Substitutions in an antibody Fv against a bacterial DUF3237 domain-containing protein

The target is a DUF3237 domain-containing protein from Bacteria, and the binder is an antibody Fv.

Target sequence: MKEVLTIRVAITDCLEVKGKSECARMILFDGTCDCEYFKGKVLPGGVDTQKDLAGKETMLSARYILEGQDSEGQNCRIFIENNGQVDKNGQISAIPHIITDSNALSFLENAELKSTVEGIEGGVLVHIFLMS

Starting Fv, heavy (H:) then light (L:) chain, each numbered sequentially: VH: QVQLQQSDAELVKPGASVKISCKASGYTFTDYFMHWAKQKPEQGLEWIGYIDPKSGNTKYNEKFKGKATLTADKSSSTAYMQLNSLTSEDSAVYFCKREGMEHWGQGTTLTVSS VL: DIQMTQSPASLSVSVGETVTITCRASENLFGLLAWYQQKQGKSPQLLVYAADRLGDGVPSRFSGSGSGTQYSLKINSLQSEDFGSYYCQHVSMYPTTFGGGTRLEIK

Modelled complex:
């Protein structure tokens, strides 16, 4: 297991609606990534859509595009869709899916990936691991 | 094991400057921002700002702009906070803390006496 | 800037009682709130993050709750080692701010 991306997510807003039996949240964010494989920023439109249903775990789905440079210095974009849930012990377990136009980062496409989310000041730190 | 070791207590005169250090070990220093906080006796905590030790980029609470200057030395894994133009209102315990809320230095007591 | 109002400022209670400490924010925090315990002369120790998630090694008698602008820390069956000061901190945006603190004393 190797950490391949670390994204510092900065929350800019949260939009919420509470229904009779469930609640939905759209957590709007920007962010940065400065790691061995990639340096860049989250483009406008980064959002984590969360849903609470009574008696069930919170479901989350973050979708965002980063733009920056890969390890070879080439301009590129990374799309990340990170789907997961909060388990009964309060832990976030998520499975990211990555699409990129970078040759150097292409090993992340269709890879077995996992992510963890760590609360930080101003947002979250998203750790993405290659499980091979 | 993550450890943040701060410099010793300081007793200084008004108008002086002081530089507090925070030496990090047990993790990759450049992977996490370093935050600083102020706590006066019998009062709550105030966030001062952060430094990204990889890039040197900083962010300050507006209240502390011009008072505090944050720096980092990658080769020694040490973060620094300089406080300028000291007054009695600067007497406090100052903490460094690693991004993520869990890891705090032991605190450095600053006493500014006239 | 988001103002945090923590209450009560102090509380005198006996071992075995249940205690609730509250924080109110001037704006919605979206659950991005932490709770700390601080013993005299020591650094703060994380108890709860993300409003309701226990930090590593924190006893299950501690629990956090709340949403929007209203948050609570609950200590069930108070132990002698739980006396000290408690602080909330919002981490939703910069500047992050702390509540004024609650001193929890033995009756």
């Amino acid at each position: 297991m190797k950490e391949v991306l670390t994204i510092r997510v900065a929350i800019t807003d949260c939009l919420e609606v509470k229904g009779k039996s469930e609640c939905a949240r759209m957590i709007l964010f920007d962010g940065t990534c400065d790691c061995e494989y990639f340096k860049g920023k989250v483009l406008p439109g980064g959002v984590d859509t969360q849903k609470d249903l009574a008696g069930k775990e919170t479901m989350l789905s973050a979708r965002y595009i980063l733009e920056g440079q890969d390890s070879e210095g080439q301009n590129c974009r990374i799309f990340i869709e990170n789907n997961g849930q909060v388990d009964k012990n309060g832990q976030i377990s998520a499975i990211p899916h990555i699409i990129t136009d970078s040759n150097a980062l292409s090993f992340l496409e269709n890879a077995e990936l996992k992510s963890t989310v760590e609360g930080i000041e101003g947002g979250v730190l998203v750790h993405i691991f290659l499980m091979s | 094991q993550v450890q943040l070791q701060q410099s010793d207590a300081e007793l200084v005169k008004p108008g002086a400057s002081v530089k507090i250090s925070c030496k990090a070990s047990g993790y990759t220093f450049t992977d996490y921002f370093m935050h600083w906080a102020k706590q006066k006796p019998e009062q709550g905590l105030e966030w001062i700002g952060y430094i990204d030790p990889k890039s040197g980029n900083t962010k300050y609470n507006e209240k502390f702009k011009g008072k505090a200057t944050l720096t980092a030395d990658k080769s020694s894994s040490t973060a620094y906070m300089q406080l300028n133009s000291l007054t009695s209102e600067d007497s406090a315990v100052y903490f460094c803390k690693r991004e993520g809320m869990e890891h705090w230095g032991q605190g450095t007591t600053l006493t500014v006496s006239s | 800037d988001i103002q945090m109002t923590q209450s009560p400022a102090s509380l005198s209670v006996s071992v075995g009682e249940t205690v609730t400490i509250t924080c109110r924010a001037s704006e919605n925090l979206f659950g991005l709130l932490a709770w700390y315990q601080q013993k005299q002369g020591k650094s703060p120790q994380l108890l709860v993050y993300a409003a309701d998630r226990l930090g590593d090694g924190v006893p299950s008698r501690f629990s956090g709750s709340g949403s929007g602008t209203q948050y609570s820390l609950k200590i069930n069956s108070l132990q002698s080692e739980d006396f000290g000061s408690y602080y909330c901190q919002h981490v939703s945006m910069y500047p992050t701010t702390f509540g004024g603190g609650t001193r929890l004393e033995i009756k």

All structures and all effects on binding described here are computed by a model; none is measured.

1. The incumbent, meaning the best design so far, is at first the starting Fv. The first mutant carries H:K97L in CDR-H3. In the incumbent, H:K97 forms a salt bridge with the target's E121. Binding of the target by this binder after H:K97L is predicted to deteriorate greatly, and the incumbent stays. The model no longer settles on a reliable pose, so there are no new contacts to read. A likely reason is charge: leucine is neutral and cannot pair with the acidic E121.

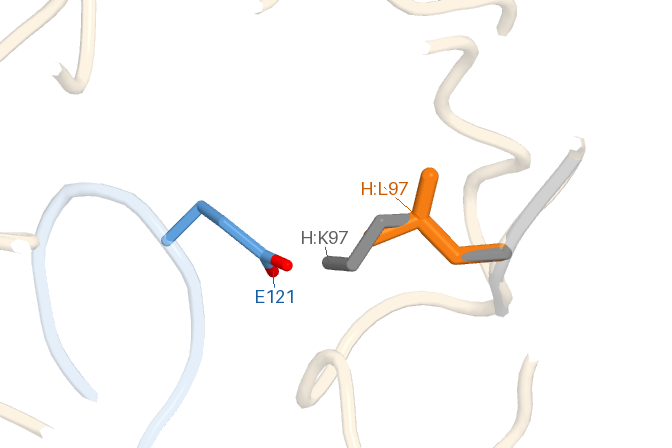
Close-up of H:K97L laid onto the earlier design's pose, with the old side chain in gray, the new one in orange and the target's E121 in blue. Here and below, any dashes link polar atoms that lie close in one sampled model; the text counts only contacts that most of the models share.

2. The next mutant carries L:V91N, in CDR-L3. L:V91 rests against the target's E121, and its backbone hydrogen-bonds with the backbone of the target's G122. Quick pass on L:V91N: the mutation seems, in the model, to hurt binding badly, and the incumbent is kept. Again no dependable placement emerges. Asparagine has a backbone that could in principle make the same bond, so the fault may lie in replacing a nonpolar side chain with a polar one.

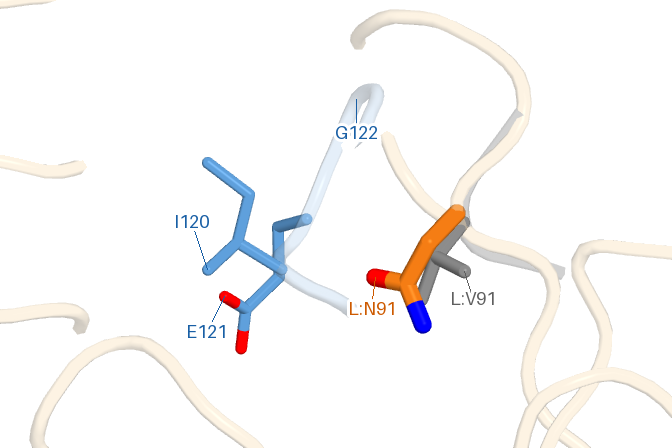
Close-up of L:V91N laid onto the earlier design's pose, with the target's I120, E121 and G122.

3. One position along CDR-L3, the mutation is L:S92G. The serine makes only slight contact with the target's I11 and G122. Modeling suggests that, upon L:S92G, the binder loses a great deal of affinity for the target, so the incumbent is unchanged. The predicted pose becomes unreliable. Such slight contacts do not explain so large a loss; glycine's extra backbone freedom may loosen the loop, but that is only a possibility.

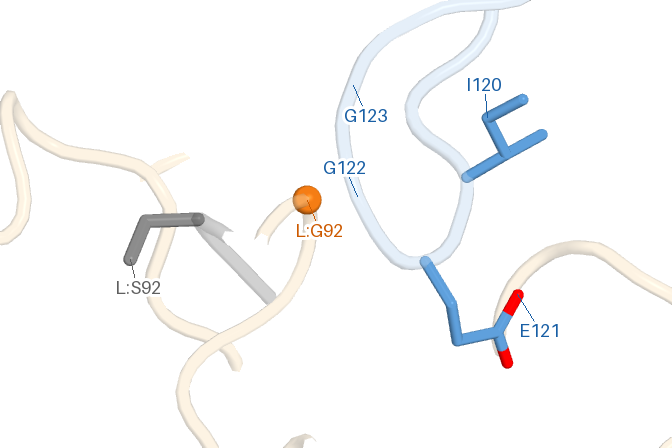
Close-up of L:S92G laid onto the earlier design's pose, with the target's I120, E121, G122 and G123.

4. This mutant combines H:D31S+H:F33W+L:R53T. H:D31, in CDR-H1, only grazes the target's R8, while its neighbor H:F33 lies against that same arginine. L:R53, in CDR-L2, rests on the target's G90. Carrying H:D31S+H:F33W+L:R53T, the binder is predicted to form an interaction with the target that is far weaker than that of the incumbent, which remains in place. With no trustworthy pose, the new contacts are unknown. Removing the acidic H:D31 near R8 could contribute, but the three mutations cannot be told apart.

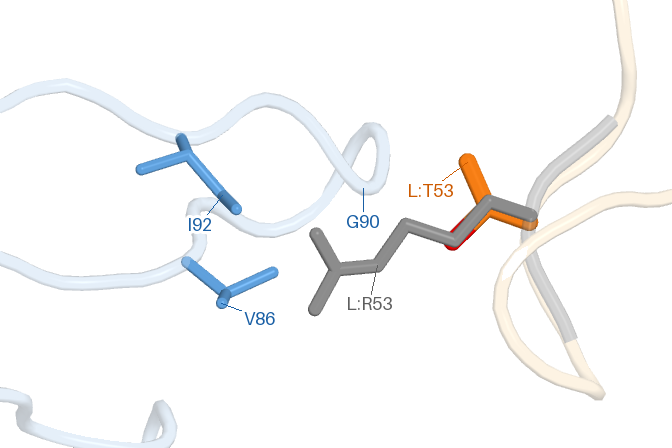
Close-up of L:R53T laid onto the earlier design's pose, with the target's V86, G90 and I92.

5. Three mutations come together here too: H:G100L+L:F30I+L:Y94D. The backbone of H:G100, in CDR-H3, hydrogen-bonds to the target's E121. L:F30, in CDR-L1, sits on the target's C14. L:Y94, in CDR-L3, packs against E121 and G122, and its side chain hydrogen-bonds to the backbone of E121. Binder with H:G100L+L:F30I+L:Y94D: a much weaker predicted hit than the incumbent, which is retained. The model finds no pose it can trust. An aspartate at L:94 would bring negative charge towards E121, a plausible handicap, though no single mutation can be blamed.

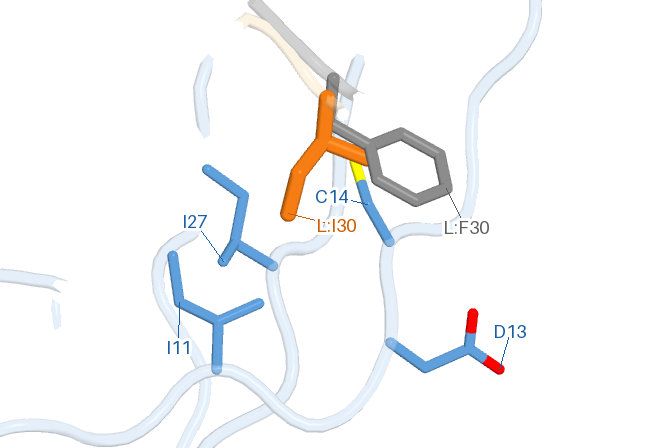
Close-up of L:F30I laid onto the earlier design's pose, with the target's I11, D13, C14 and I27.

6. H:E99Y is a single mutation in CDR-H3. H:E99 forms a salt bridge with the target's R8 and also packs on I120. By the model's reckoning, the H:E99Y variant is a far weaker binder than the incumbent, and it is set aside. The interface cannot be placed with confidence. Tyrosine is uncharged, so it probably cannot replace the glutamate's ionic pairing with R8.

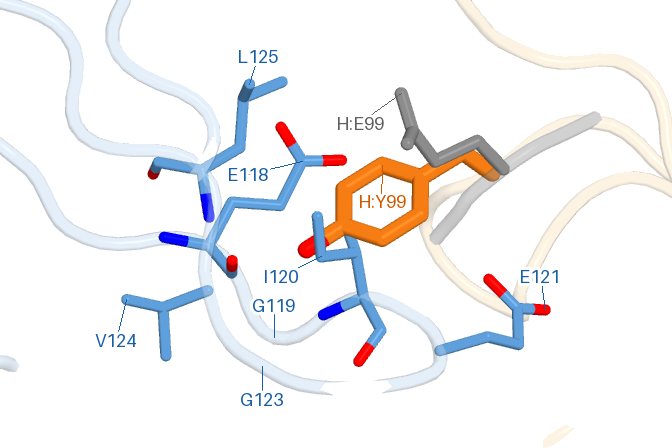
Close-up of H:E99Y laid onto the earlier design's pose, with the target's E118, G119, I120, E121, G123, V124 and L125.

7. The next mutant carries H:F33H+L:L29I+L:G31H. H:F33, in CDR-H1, packs on the target's R8; L:L29 and L:G31, both in CDR-L1, have no steady contact with the target. Binding of the target by this binder after H:F33H+L:L29I+L:G31H is predicted to improve greatly. All three mutations are carried forward in the new incumbent. H:H33 still lies on R8, L:H31 now packs on C14, and the unchanged L:F30 leans on T12 and D13. L:I29 remains without steady contact, and H:E99 now comes near the like-charged E121. Fuller contact by CDR-L1 may account for the gain, but the share of each mutation is unknown.

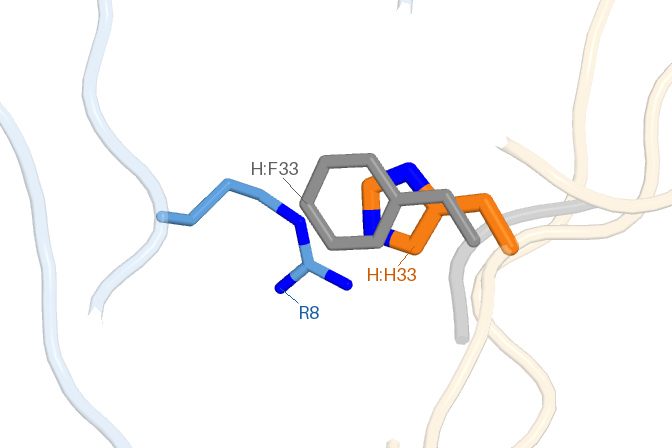
Close-up of H:F33H, with the target's R8.

8. H:G100L now stands alone on the new incumbent, where the backbone of H:G100 again hydrogen-bonds to the target's E121. Quick pass on H:G100L: it seems, by prediction, to hurt binding severely, and the incumbent holds. The pose shifts. H:L100 packs on E118, and new hydrogen bonds appear from H:E99 and L:Q89 to E121 and from L:V91 to G123. In exchange, H:Y32 loses its hydrogen bond to E118 and H:R98 its salt bridge there. The likely cost is putting a bulky, nonpolar side chain where the acidic E118 had polar and charged partners.

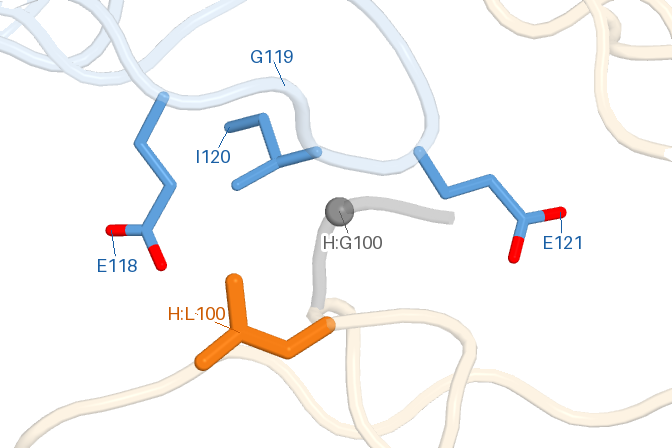
Close-up of H:G100L, with the target's E118, G119, I120 and E121.

9. In CDR-H1, the mutation is H:H35K. H:H35 packs on the target's E121. Modeling suggests that, upon H:H35K, the binder probably loses affinity for the target, though the call is uncertain; the incumbent stays. H:K35 still packs on E121, and L:T96 joins it there. L:F30, however, lets go of T12 and D13, and L:L32 of I11. Added positive charge beside E121 might be expected to help, so the contacts at position 35 do not explain the result; the losses in CDR-L1 may.

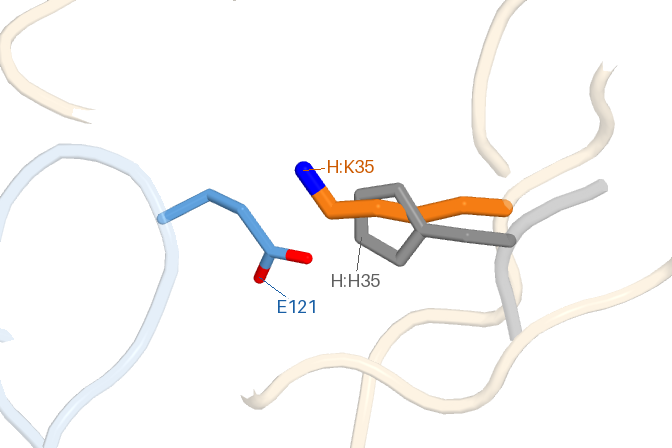
Close-up of H:H35K, with the target's E121.

10. H:G100Q returns to the glycine whose backbone hydrogen-bonds to the target's E121. Carrying H:G100Q, the binder is predicted to form an interaction with the target that is far weaker than that of the incumbent, which is kept. H:Q100 hydrogen-bonds to E118 instead, but the pose shifts. H:Y32 loses its hold on E118 and L125, and H:K54 its hydrogen bond to the backbone of D34. Glutamine is polar, so polarity alone does not rescue the position; the size of the side chain is the likelier problem.

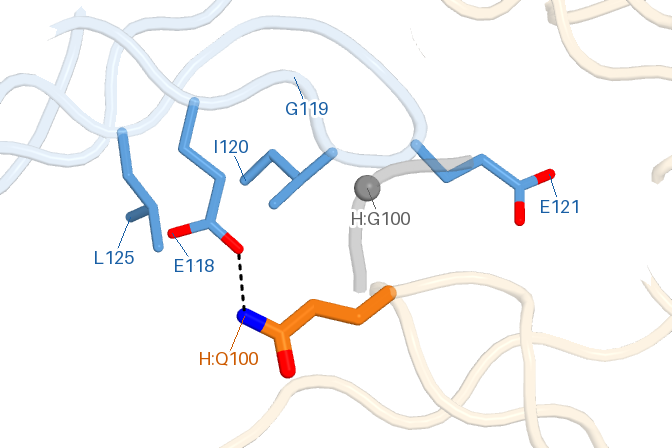
Close-up of H:G100Q, with the target's E118, G119, I120, E121 and L125.

11. L:V91P changes the CDR-L3 valine that packs on the target's E121 and shares a backbone hydrogen bond with G122. Binder with L:V91P: a far weaker predicted hit than the incumbent, which goes on unchanged. No reliable pose results. Proline is nonpolar, like valine, but its backbone is rigid and lacks the hydrogen other residues have on the nitrogen, which may upset the loop or its bonding.

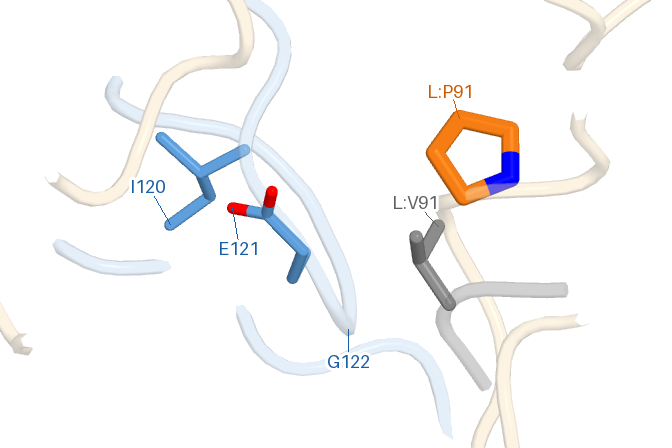
Close-up of L:V91P, with the target's I120, E121 and G122.

12. In CDR-L2, the mutation is L:R53E. In this incumbent, L:R53 makes only faint contact with the target's Q50 and V86. By the model's reckoning, the L:R53E variant is a much weaker binder than the incumbent, and it is dropped. L:E53 touches G90 only lightly. The mutation reverses the side chain's charge, but these contacts do not explain the size of the loss.

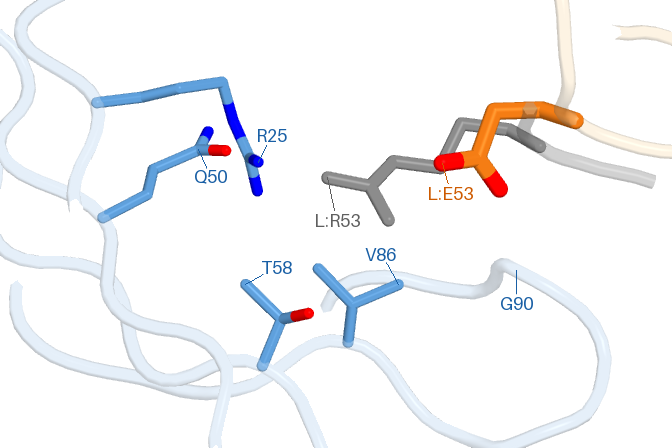
Close-up of L:R53E, with the target's R25, Q50, T58, V86 and G90.

13. L:R53Y alters the same arginine, with its same faint contacts to the target's Q50 and V86. Binding of the target by this binder after L:R53Y is predicted to improve, and the mutation joins the three already carried in a new incumbent. L:Y53 packs on V86 and G90. The aromatic ring probably offers these small or nonpolar residues a better surface than a flexible, charged side chain does.

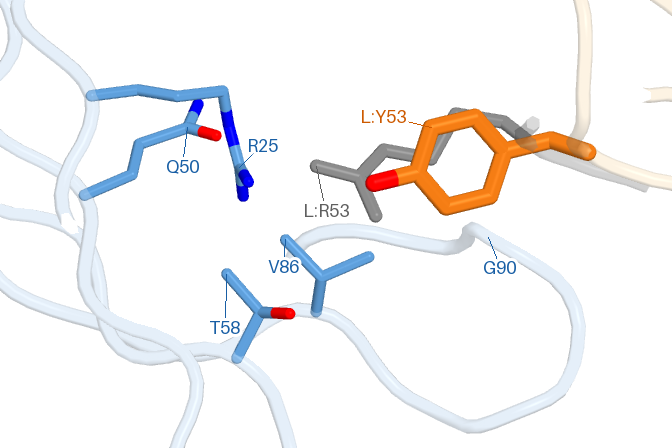
Close-up of L:R53Y, with the target's R25, Q50, T58, V86 and G90.

14. L:F30I is now tested alone, in CDR-L1. L:F30 packs on the target's D13. Quick pass on L:F30I: it seems binding-neutral in the model, and the incumbent is retained. L:I30 keeps D13 and adds I11. Both side chains are nonpolar, which may be all that this position needs.

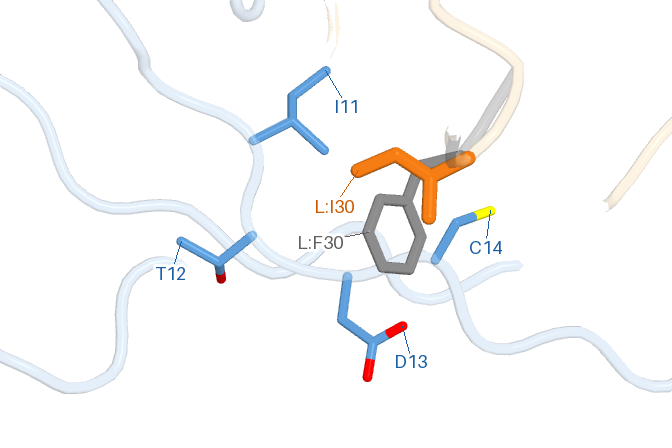
Close-up of L:F30I, with the target's I11, T12, D13 and C14.

15. This mutant joins L:L32F+L:Y53W+L:T96D. L:L32, in CDR-L1, packs on the target's I11 and G122; L:Y53 packs on V86 and G90; L:T96, in CDR-L3, just brushes E121. Modeling suggests that, upon L:L32F+L:Y53W+L:T96D, the binder loses much of its affinity for the target, and the incumbent stands. The pose is no longer dependable. An aspartate at L:96 could repel E121, but the mutations are not separated.

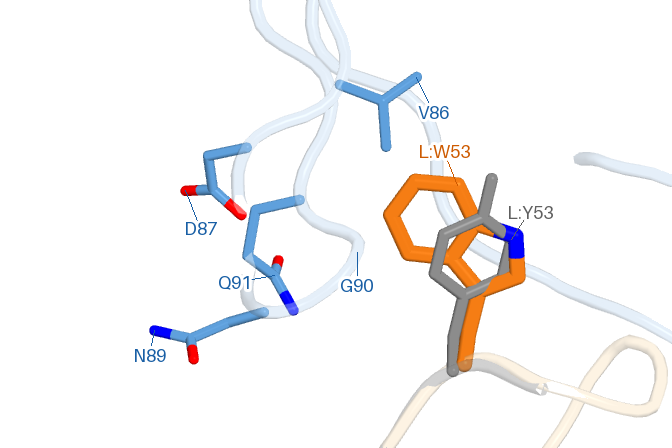
Close-up of L:Y53W laid onto the earlier design's pose, with the target's V86, D87, N89, G90 and Q91.

16. The mutations here are H:G100D+L:F30G+L:Y49G. The backbone of H:G100 hydrogen-bonds to the target's E121, L:F30 packs on D13, and the side chain of L:Y49, a framework residue, hydrogen-bonds to the backbone of G90. Carrying H:G100D+L:F30G+L:Y49G, the binder is predicted to form an interaction with the target that is far weaker than that of the incumbent, which remains. The pose shifts, H:D100 sits near the like-charged E118, L:G30 barely meets C14, and L:G49 has no steady contact. New contacts by H:E99, L:N28 and L:Y53 do not make up for this. Charge repulsion and lost side chains may both matter, in unknown proportion.

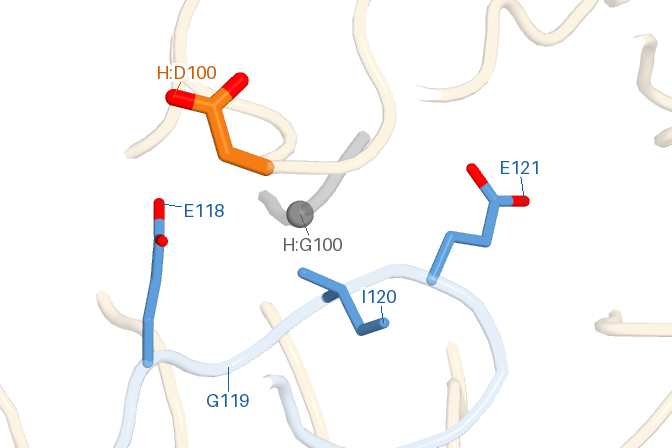
Close-up of H:G100D, with the target's E118, G119, I120 and E121.

17. L:V91A trims the CDR-L3 valine that packs on the target's E121 and bonds through its backbone to G122. Binder with L:V91A: a weaker predicted hit than the incumbent, which is kept. L:A91 retains both contacts, so the likely cost is the smaller nonpolar surface.

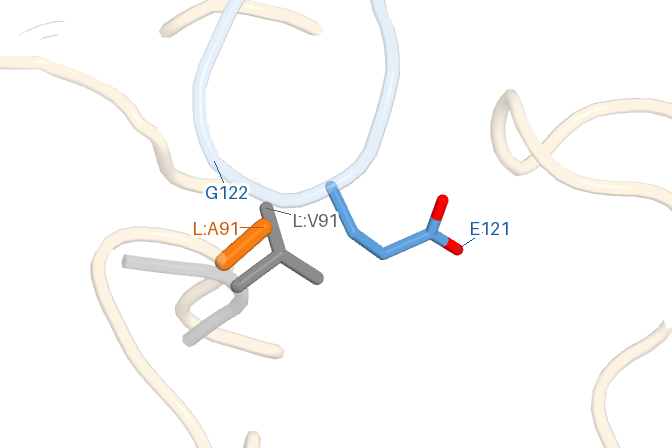
Close-up of L:V91A, with the target's E121 and G122.

The best design overall is therefore the incumbent carrying H:F33H+L:L29I+L:G31H+L:R53Y, with predicted binding far better than that of the starting Fv.

Final Fv, heavy then light chain: VH: QVQLQQSDAELVKPGASVKISCKASGYTFTDYHMHWAKQKPEQGLEWIGYIDPKSGNTKYNEKFKGKATLTADKSSSTAYMQLNSLTSEDSAVYFCKREGMEHWGQGTTLTVSS VL: DIQMTQSPASLSVSVGETVTITCRASENIFHLLAWYQQKQGKSPQLLVYAADYLGDGVPSRFSGSGSGTQYSLKINSLQSEDFGSYYCQHVSMYPTTFGGGTRLEIK

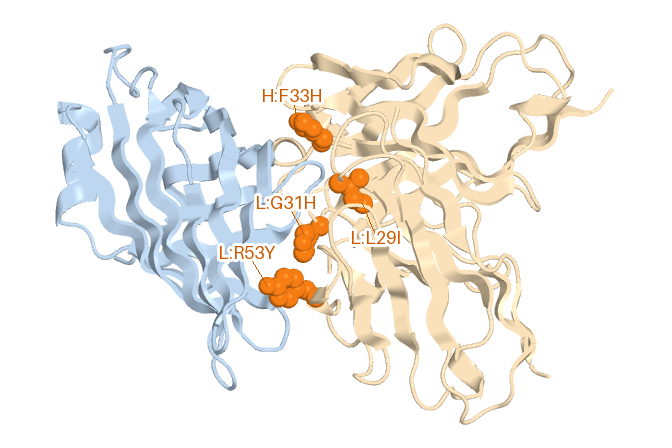
The whole final complex, with the target in pale blue, the binder in pale orange and the side chains that differ from the start as orange spheres.

What this target wants, as far as the predictions go, is charge in the right places and a close fit around them. In CDR-H3, they favor a basic residue at H:97 to meet the target's E121 and an acidic one at H:99 to meet R8; the neutral replacements tried are both predicted to be much worse. They favor glycine at H:100, where leucine and glutamine each fail alone and aspartate fails in company. More positive charge near E121 is not automatically useful, since lysine at H:35 is probably worse than histidine.

On the light chain, the predictions favor valine at L:91, with enough nonpolar bulk and an ordinary backbone, and serine at L:92, though the reason for the latter is unclear. At L:53 they favor tyrosine over arginine, and glutamate is best avoided; threonine and tryptophan appear only in combinations, so their own effects remain open. L:30 accepts phenylalanine or isoleucine. Histidines at H:33 and L:31, with isoleucine at L:29, are favored as a set, not individually. Acidic side chains facing E118 or E121 look risky, although the mutants that add them there also carry other changes.